# Reading side-chain substitutions in a minibinder against YedK

The target is YedK, an *Escherichia coli* protein that processes abasic sites in DNA. The site addressed here centers on a loop rich in tryptophan and proline, flanked by nonpolar side chains and several lysines and arginines.

Target sequence: CGRFAQSQTREDYLALLAEDIERDIPYDPEPIGRYNVAPGTKVLLLSERDEHLHLDPVFWGYAPGWWDKPPLINARVETAATSRMFKPLWQHGRAICFADGWFEWKKEGDKKQPFFIYRADGQPIFMAAIGSTPFERGDEAEGFLIVTAAADQGLVDIHDRRPLVLSPEAAREWMRQEISGKEASEIAASGCVPANQFSWHPVSRAVGNVKNQGAELIQPV

Starting minibinder, 80 residues: EESPFSNFSEEELKRLIRELQRQLDEEEEQFLRDAKNADPDAWRDYNEKMVVILEDLYDARYDLFQIQHGGPGFTLADLQ

Modelled complex:
């Protein structure tokens, strides 16, 4: 996953989550309005700390402090929990990146056709993320990664990887600070929204240019 | 049982680390070319290759530290 849309209001996303703890999220009715979110930008990221849910602008990317190359943007669900590099983030830095849907580029001959992928029922998606805490003090190089999985069923025809999208119930559980990394792996396995609950359509190749941000970018072509 | 390189000698590990570092540099160069060409997959392709290389590098450095010092695990954070 390397591009997505986060365009709705904060409440549009938050309303789908259980209200079992307090939220320390300032009221803001303005739509977030991002139709072409790219790596290396600050992204509103949902997490639990100090028994509250928080929403922070966090760098989409992660690199250790000794790292002098472009950051990583994804972690693979197959290995992240046991990876020496990602295990601390899996254990202590779980978060949710909510979105309208994501983009994938399908190779069609010599060209790549972008598709927008979204839940068929119209609900937003909750992508599992891991990152470097504390998120409120985020470093430009030590932010978050989106967790990915192998594409299933119809999605594999577009691209061989997909974001780990969790149901709203699983997304709330994913963020709980008290669960172990093993419990988090169980949530990742059982709470993944399967490919048959998504729809997709081709979109304008204009989405390839990260400077384009119009609402038309998620419209079918 | 933690590393695919646990049976490597100190010299084999040093050679592996140098090769992995060379591969990191090659993938950065490929990313810069792909990004210059506005390839929409530049980040994804970079990430998928780089994660594998880094995980191997992390494991190889862990095993090298164990041979050299005979102690508890060594992490990439310890290099910061």
């Amino acid at each position: 996953c390397g591009r997505f849309a986060q365009s709705q209001t904060r409440e549009d996303y938050l309303a789908l989550l259980a209200e079992d703890i307090e939220r320390d999220i300032p009221y803001d009715p303005e739509p977030i309005g991002r139709y072409n979110v790219a790596p290396g930008t600050k992204v509103l990221l949902l997490s639990e700390r100090d028994e509250h849910l928080h929403l922070d602008p966090v760098f989409w990317g992660y690199a250790p402090g000794w790292w002098d190359k472009p950051p990583l943007i994804n972690a693979r669900v197959e290995t992240a929990a046991t990876s020496r590099m990602f295990k601390p983030l899996w254990q202590h830095g779980r978060a949710i990146c909510f979105a309208d849907g994501w983009f994938e580029w399908k190779k069609e001959g010599d060209k790549k056709q972008p598709f927008f992928i979204y839940r068929a029922d119209g609900q937003p998606i909750f992508m599992a993320a891991i990152g470097s805490t504390p998120f409120e003090r985020g470093d430009e190089a030590e932010g978050f990664l989106i967790v990915t999985a192998a594409a299933d069923q119809g999605l594999v025809d577009i691209h061989d990887r997909r974001p780990l999208v969790l149901s709203p119930e699983a997304a709330r559980e994913w963020m709980r600070q008290e669960i172990s990394g093993k419990e988090a792996s169980e949530i990742a396995a059982s709470g993944c929204v399967p490919a048959n609950q998504f729809s997709w359509h081709p979109v304008s190749r204009a989405v390839g240019n990260v400077k384009n941000q119009g609402a038309e970018l998620i419209q079918p072509v | 049982e933690e590393s695919p390189f646990s049976n490597f000698s100190e010299e084999e590990l040093k050679r592996l680390i140098r090769e992995l570092q060379r591969q990191l540099d090659e993938e950065e160069e490929q990313f810069l070319r792909d990004a210059k060409n506005a390839d929409p997959d530049a980040w994804r392709d970079y990430n998928e290759k780089m994660v594998v290389i880094l995980e191997d590098l992390y494991d190889a450095r862990y095993d090298l530290f164990q041979i050299q010092h005979g102690g508890p695990g060594f992490t990439l954070a310890d290099l910061q």

Every structure and binding outcome below comes from computation, and none has been measured.

The binder's first helix meets target W67, K69 and P70, while its second helix runs from target H159 across L72 to R84 and M85. The loop joining the helices reaches target W105 and K112. Each design is compared with the parent sequence, meaning the best one so far, and substitutions always refer to the binder.

## Design 1: Q80N

Q80, the binder's last residue, grazes target P64, G65 and W66. The Q80N substitution is predicted to be neutral with respect to affinity, so the parent sequence stays. The shorter amide finds no lasting contact, suggesting that the original touch contributes little.

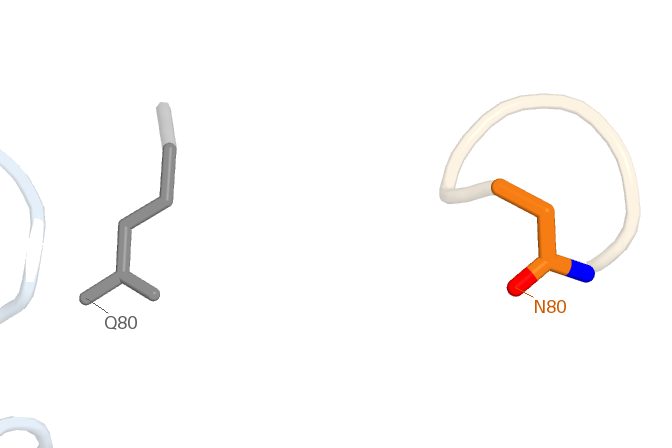
Q80N with the old binder laid onto the new pose, old side chain gray and new one orange; target residues, blue in close-ups, are too distant to be drawn here. Throughout, dashed lines are the polar contacts of just the one model drawn; the text counts only contacts that most of the models share.

## Design 2: P40L/L54M

Binder P40, in the connecting loop, rests on target W105, and L54, in the second helix, lies against target W67, L72 and M85. The P40L/L54M variant is predicted to bind about as well and is not kept. L40 adds target G208, while M54 spreads to target Y62, P64 and W66. Touching more residues need not improve a design, though opposing effects of the two changes could also cancel.

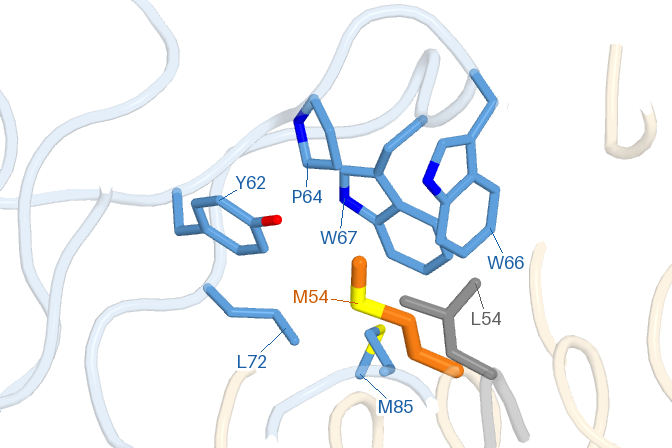
L54M among target Y62, P64, W66, W67, L72 and M85.

## Design 3: D41T

Binder D41, in the connecting loop, lies against target K112 and forms a salt bridge with it. The computed effect of D41T on binding is favorable, and this design becomes the parent sequence.

T41 hydrogen-bonds to target K112 and leans on target W105. Nearby, binder D45 takes up a salt bridge to that lysine, binder R44 hydrogen-bonds to the target W105 backbone, and binder E48 to target H159. Threonine probably suits this spot because it offers both a hydroxyl for the lysine and a methyl group for the aromatic ring.

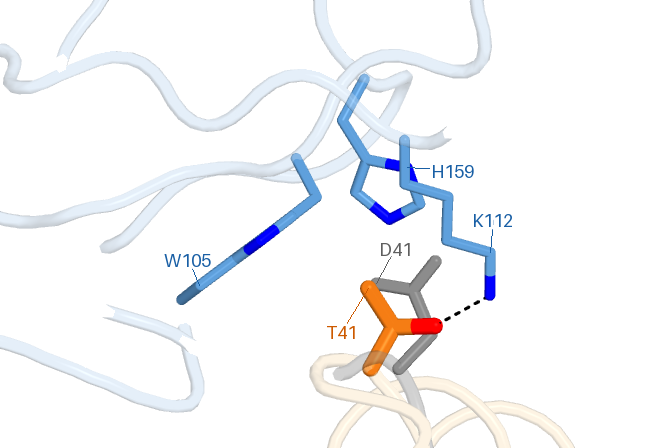
D41T with target W105, K112 and H159.

## Design 4: M50A/Q80N

Binder M50, in the second helix, sits against target W67 and L72, while Q80 has no stable partner in the parent sequence. The M50A/Q80N substitutions are predicted to enhance affinity, and both are carried forward.

A50 only brushes target L72, and N80 grazes target G65 and W66. Along the helix, binder V51, E55 and L57 gain contact with target L72, F86 and W66, respectively. Since Q80N alone is neutral in the starting sequence, M50A is the likelier cause. Removing a long side chain may let the helix settle against the target loop.

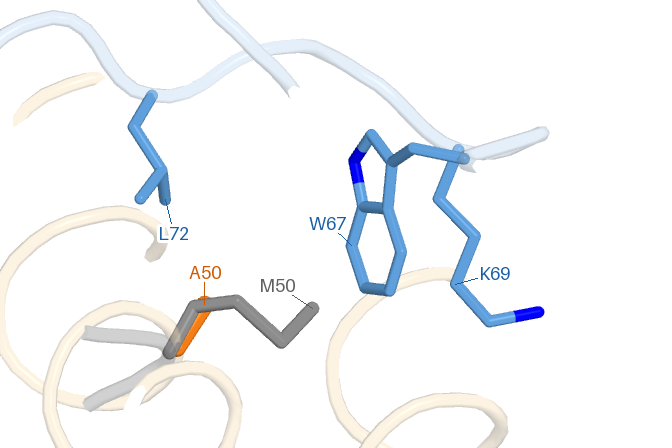
M50A with target W67, K69 and L72.

## Design 5: F31Y

Binder F31, in the first helix, covers target P70. The F31Y variant is expected to bind about as well as the parent sequence, which keeps phenylalanine. Y31 covers the same proline, and binder W43 shifts its contacts nearby. The aromatic ring appears to do the work, with no evident role for the hydroxyl.

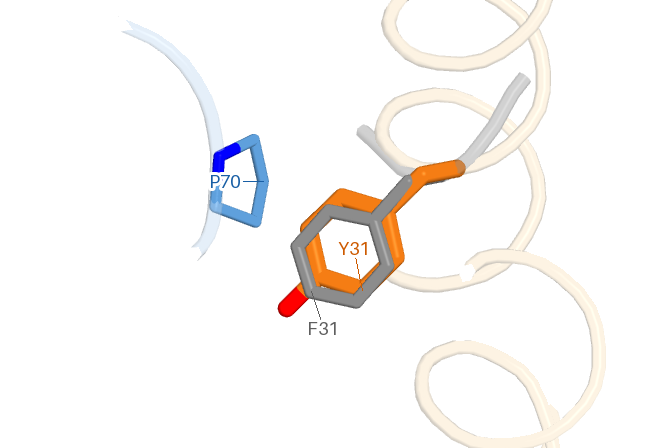
F31Y beside target P70.

## Design 6: E55T

Binder E55, in the second helix, forms a salt bridge with target R76, hydrogen-bonds to T79 and touches S83 and F86. The modelled effect of E55T on binding is neutral, and glutamate stays. T55 loses both polar links and only skims target S83, M85 and F86. Those links may bring little net benefit, because polar groups must shed water to form them.

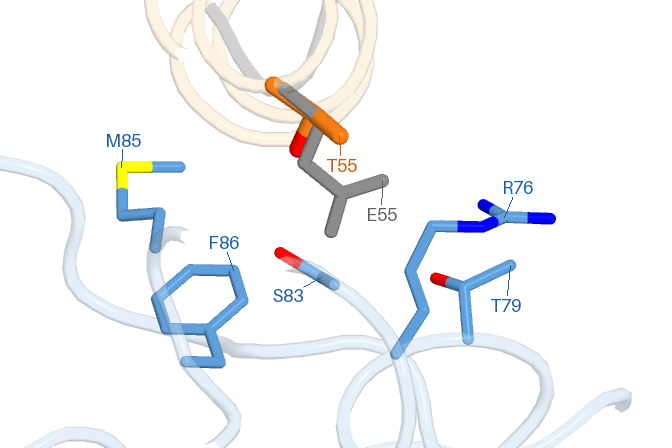
E55T with target R76, T79, S83, M85 and F86.

## Design 7: L54A

Binder L54 now nestles among target W66, W67, L72 and M85. The L54A substitution is predicted to enhance affinity slightly, and it enters the parent sequence.

A54 retains target W67 and M85, while binder Y58 loses contact with target P64. A methyl group seems sufficient for this nonpolar patch. The contacts do not explain the small gain, and simple crowding is doubtful, since methionine is tolerated here alongside P40L.

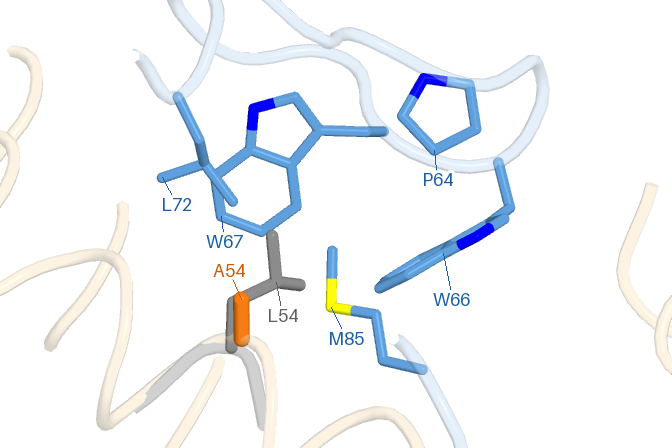
L54A with target P64, W66, W67, L72 and M85.

## Design 8: V52A

Binder V52, in the second helix, makes only glancing contact with target R76. The V52A variant is predicted to bind about as well and is set aside. A52 grazes the same arginine, so this position probably lies too near the rim for the lost bulk to matter.

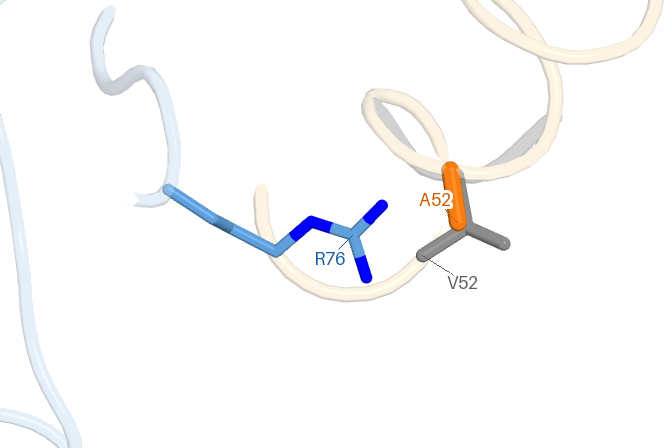
V52A beside target R76.

## Design 9: N80V

The binder's terminal N80 lightly touches target G65 and W66. The computed effect of N80V on binding is neutral, so asparagine remains. V80 makes fuller contact with target W66, while binder P40 loses a backbone hydrogen bond to target R3. Valine suits a tryptophan surface, but a chain end may be too mobile to profit.

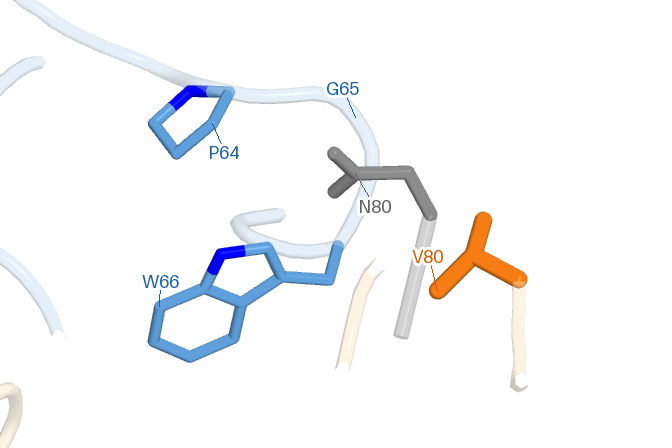
N80V with target P64, G65 and W66.

## Design 10: L79V

L79, in the binder's tail, just reaches target W66. The L79V substitution leaves predicted affinity about the same and is not adopted. The shorter valine has no persistent contact with the target, again suggesting that the tail contributes little.

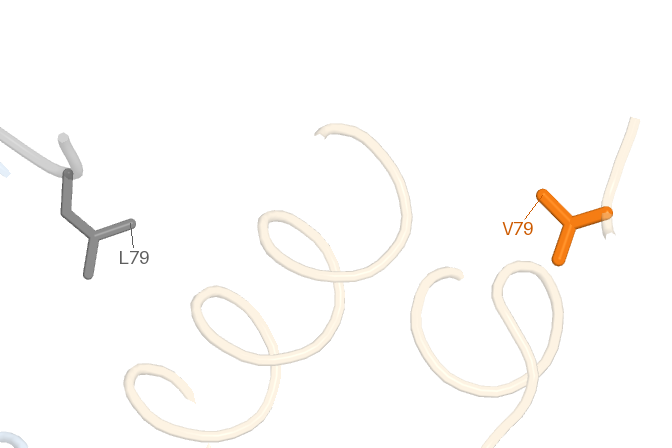
L79V with the old binder laid onto the new pose and no target residue near enough to draw.

## Design 11: L57V

Binder L57, in the second helix, leans on target W66. The L57V variant is expected to bind about as well, and leucine is retained. V57 only skims the tryptophan, so close packing at this spot appears dispensable.

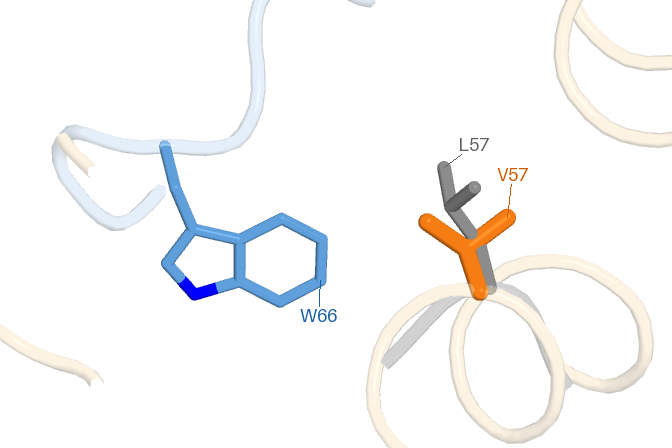
L57V beside target W66.

## Design 12: E48S

Binder E48, in the second helix, hydrogen-bonds to target H159 and lies along target R161, but also sits near the like charge of target D160. The predicted effect of E48S on binding is neutral, leaving the parent sequence unchanged. S48 holds no lasting contact. Relief from repulsion may offset the loss of useful interactions.

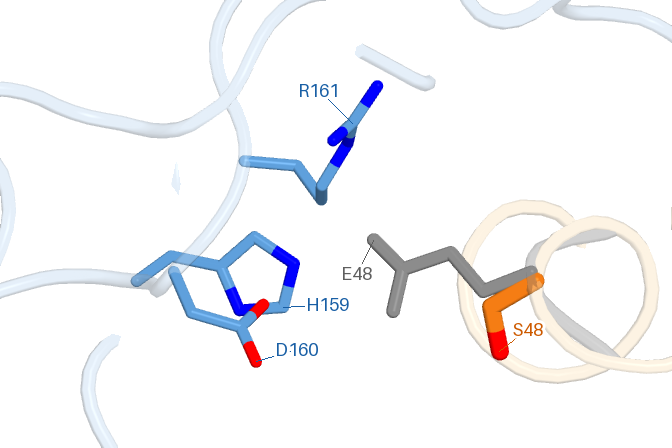
E48S with target H159, D160 and R161.

## Design 13: N47S

Binder N47, in the second helix, fits against target I73 and N74 and hydrogen-bonds to the backbone of both. The N47S substitution is computed to be neutral for affinity and is not kept. S47 preserves those hydrogen bonds, though it fits closely only against I73. A small hydroxyl can apparently stand in for the amide.

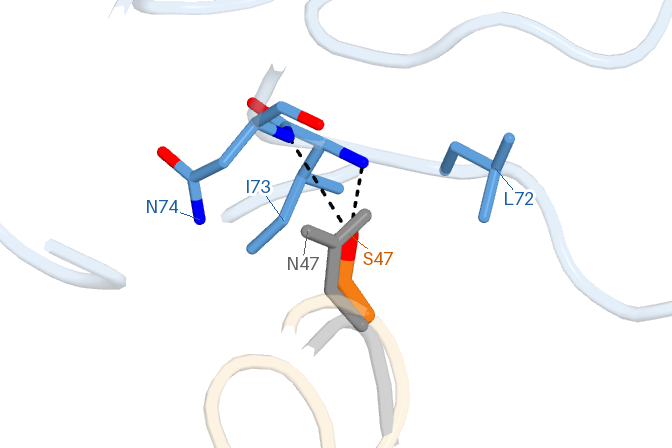
N47S with target L72, I73 and N74.

## Design 14: R44H/N47S

Binder R44, early in the second helix, forms a salt bridge with target E104 and hydrogen-bonds to target H159 and the W105 backbone. Binder N47 engages the backbone of target I73 and N74. The R44H/N47S variant is predicted to bind about as well, and neither change is retained.

H44 lies against target C1, G2 and H159 and hydrogen-bonds to the C1 backbone, while S47 keeps only target I73. The histidine's new partners may compensate for those lost.

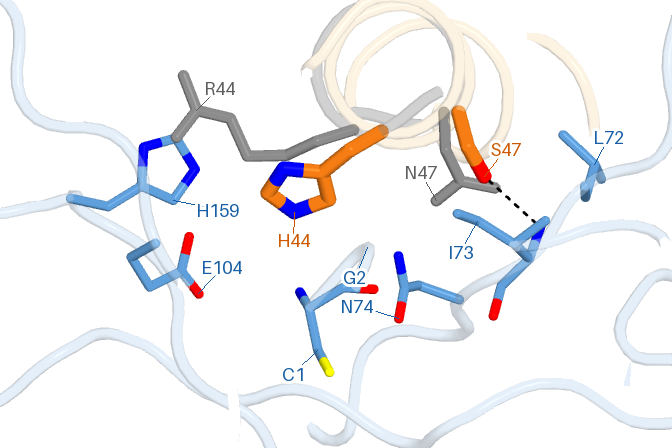
R44H/N47S with target C1, G2, L72, I73, N74, E104 and H159.

## Design 15: E48L

Binder E48 contacts target H159 and R161, with the acidic target D160 close by. The modelled effect of E48L on binding is neutral, so glutamate stays. L48 still lies along target R161 but gives up both the hydrogen bond and the repulsion. As with serine, these changes plausibly balance.

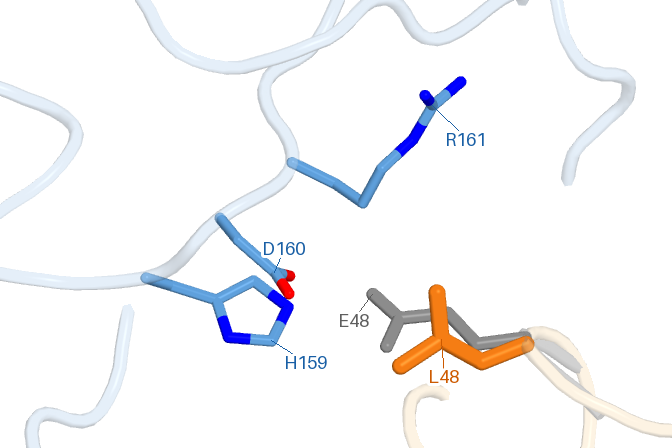
E48L with target H159, D160 and R161.

## Design 16: P40H

Binder P40 touches target W105 and G208, and its backbone hydrogen-bonds to target R3. The P40H substitution is predicted to be neutral with respect to affinity, and proline remains. H40 keeps these contacts and adds a hydrogen bond to target W105. Losing proline's rigidity may cost what that bond supplies.

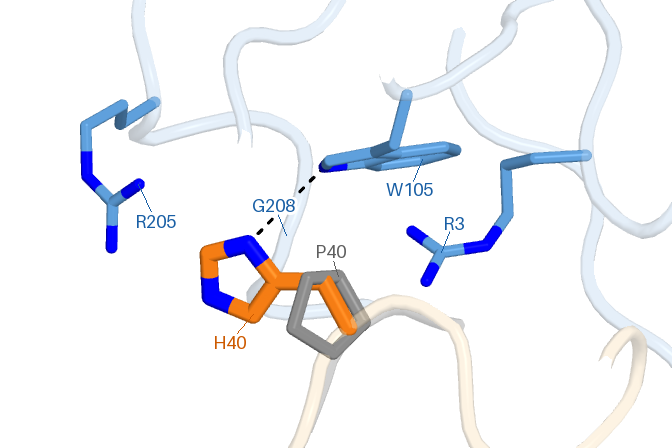
P40H with target R3, W105, R205 and G208.

## Design 17: P4E/V51S

Binder P4, in the opening loop, has no regular target partner, whereas V51, in the second helix, sits against target L72, R76 and F86. The P4E/V51S variant is expected to bind about as well and is not carried forward.

E4 likewise finds no partner, and S51 only brushes target L72, N74 and R76. Binder E55 gains a hydrogen bond to target S83, but the contacts do not clearly explain why the lost packing is tolerated.

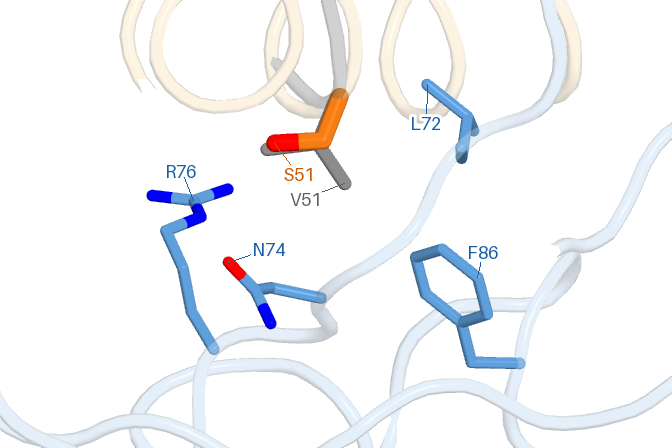
V51S with target L72, N74, R76 and F86.

## Design 18: N47S/E55Q

Binder N47 bonds to the backbone of target I73 and N74, and binder E55 pairs with target R76 while contacting T79, S83 and F86. The computed effect of N47S/E55Q on binding is neutral, and the parent sequence stands. S47 keeps the backbone bonds, and Q55 keeps everything but the salt bridge. Together with E55T, this suggests that position 55 needs no charge.

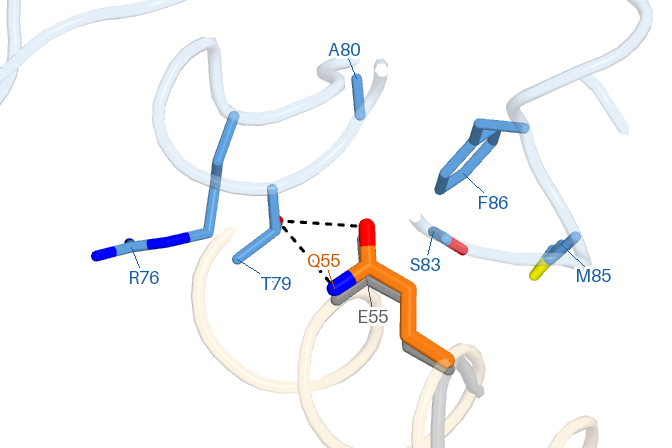
E55Q with target R76, T79, A80, S83, M85 and F86.

## Design 19: R61K

Binder R61, late in the second helix, grazes target W66. The R61K substitution makes little difference to predicted affinity and is not adopted. K61 offers the same charge and the same light touch, which probably accounts for the result.

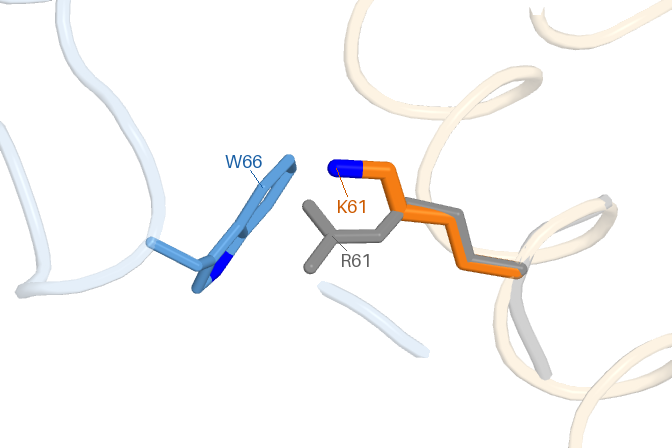
R61K beside target W66.

## What YedK wants from a binder

The best sequence overall is design 7, which carries D41T/M50A/L54A/Q80N. It ranks far above the start in the predictions, and its interface is modelled with confidence.

Final sequence: EESPFSNFSEEELKRLIRELQRQLDEEEEQFLRDAKNADPTAWRDYNEKAVVIAEDLYDARYDLFQIQHGGPGFTLADLN

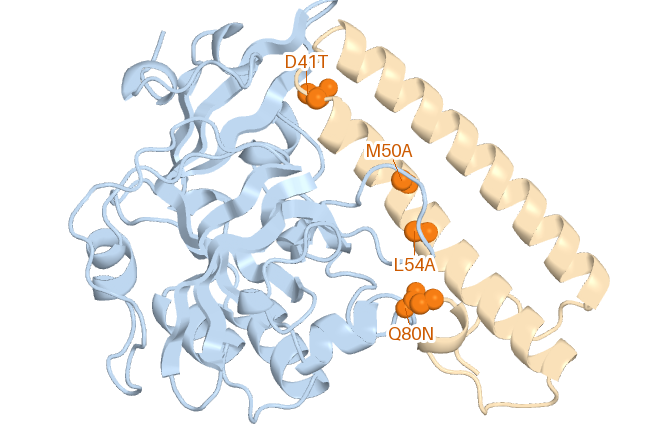
The whole final complex, with the target pale blue, the binder pale orange and side chains that differ from the start as orange spheres.

The predictions favor a binder that covers the target's loop with nonpolar side chains: binder L24 on target W67, and aromatic F31, W43 and Y46 around target P70. Acidic residues meet the surrounding positive charges, with binder D25 and E28 at target K69, D39 and D45 at target K112, and D59 and D63 at target R84. Of these binder positions only 31 is varied, so their importance is inferred from the modelled contacts.

The clearest preferences are threonine at binder position 41, serving both target W105 and K112, and probably alanine at 50, with a slight further benefit from alanine at 54. At position 47, either asparagine or serine can hydrogen-bond to the target backbone.

The predictions argue against aspartate at 41 and, less directly, a long methionine at 50. They show no reward for the extra contacts tried at 40 or 80, and no need for charge at 48 or 55. They favor small side chains where the second helix crosses the target loop, with larger neighbors supplying the surrounding contacts.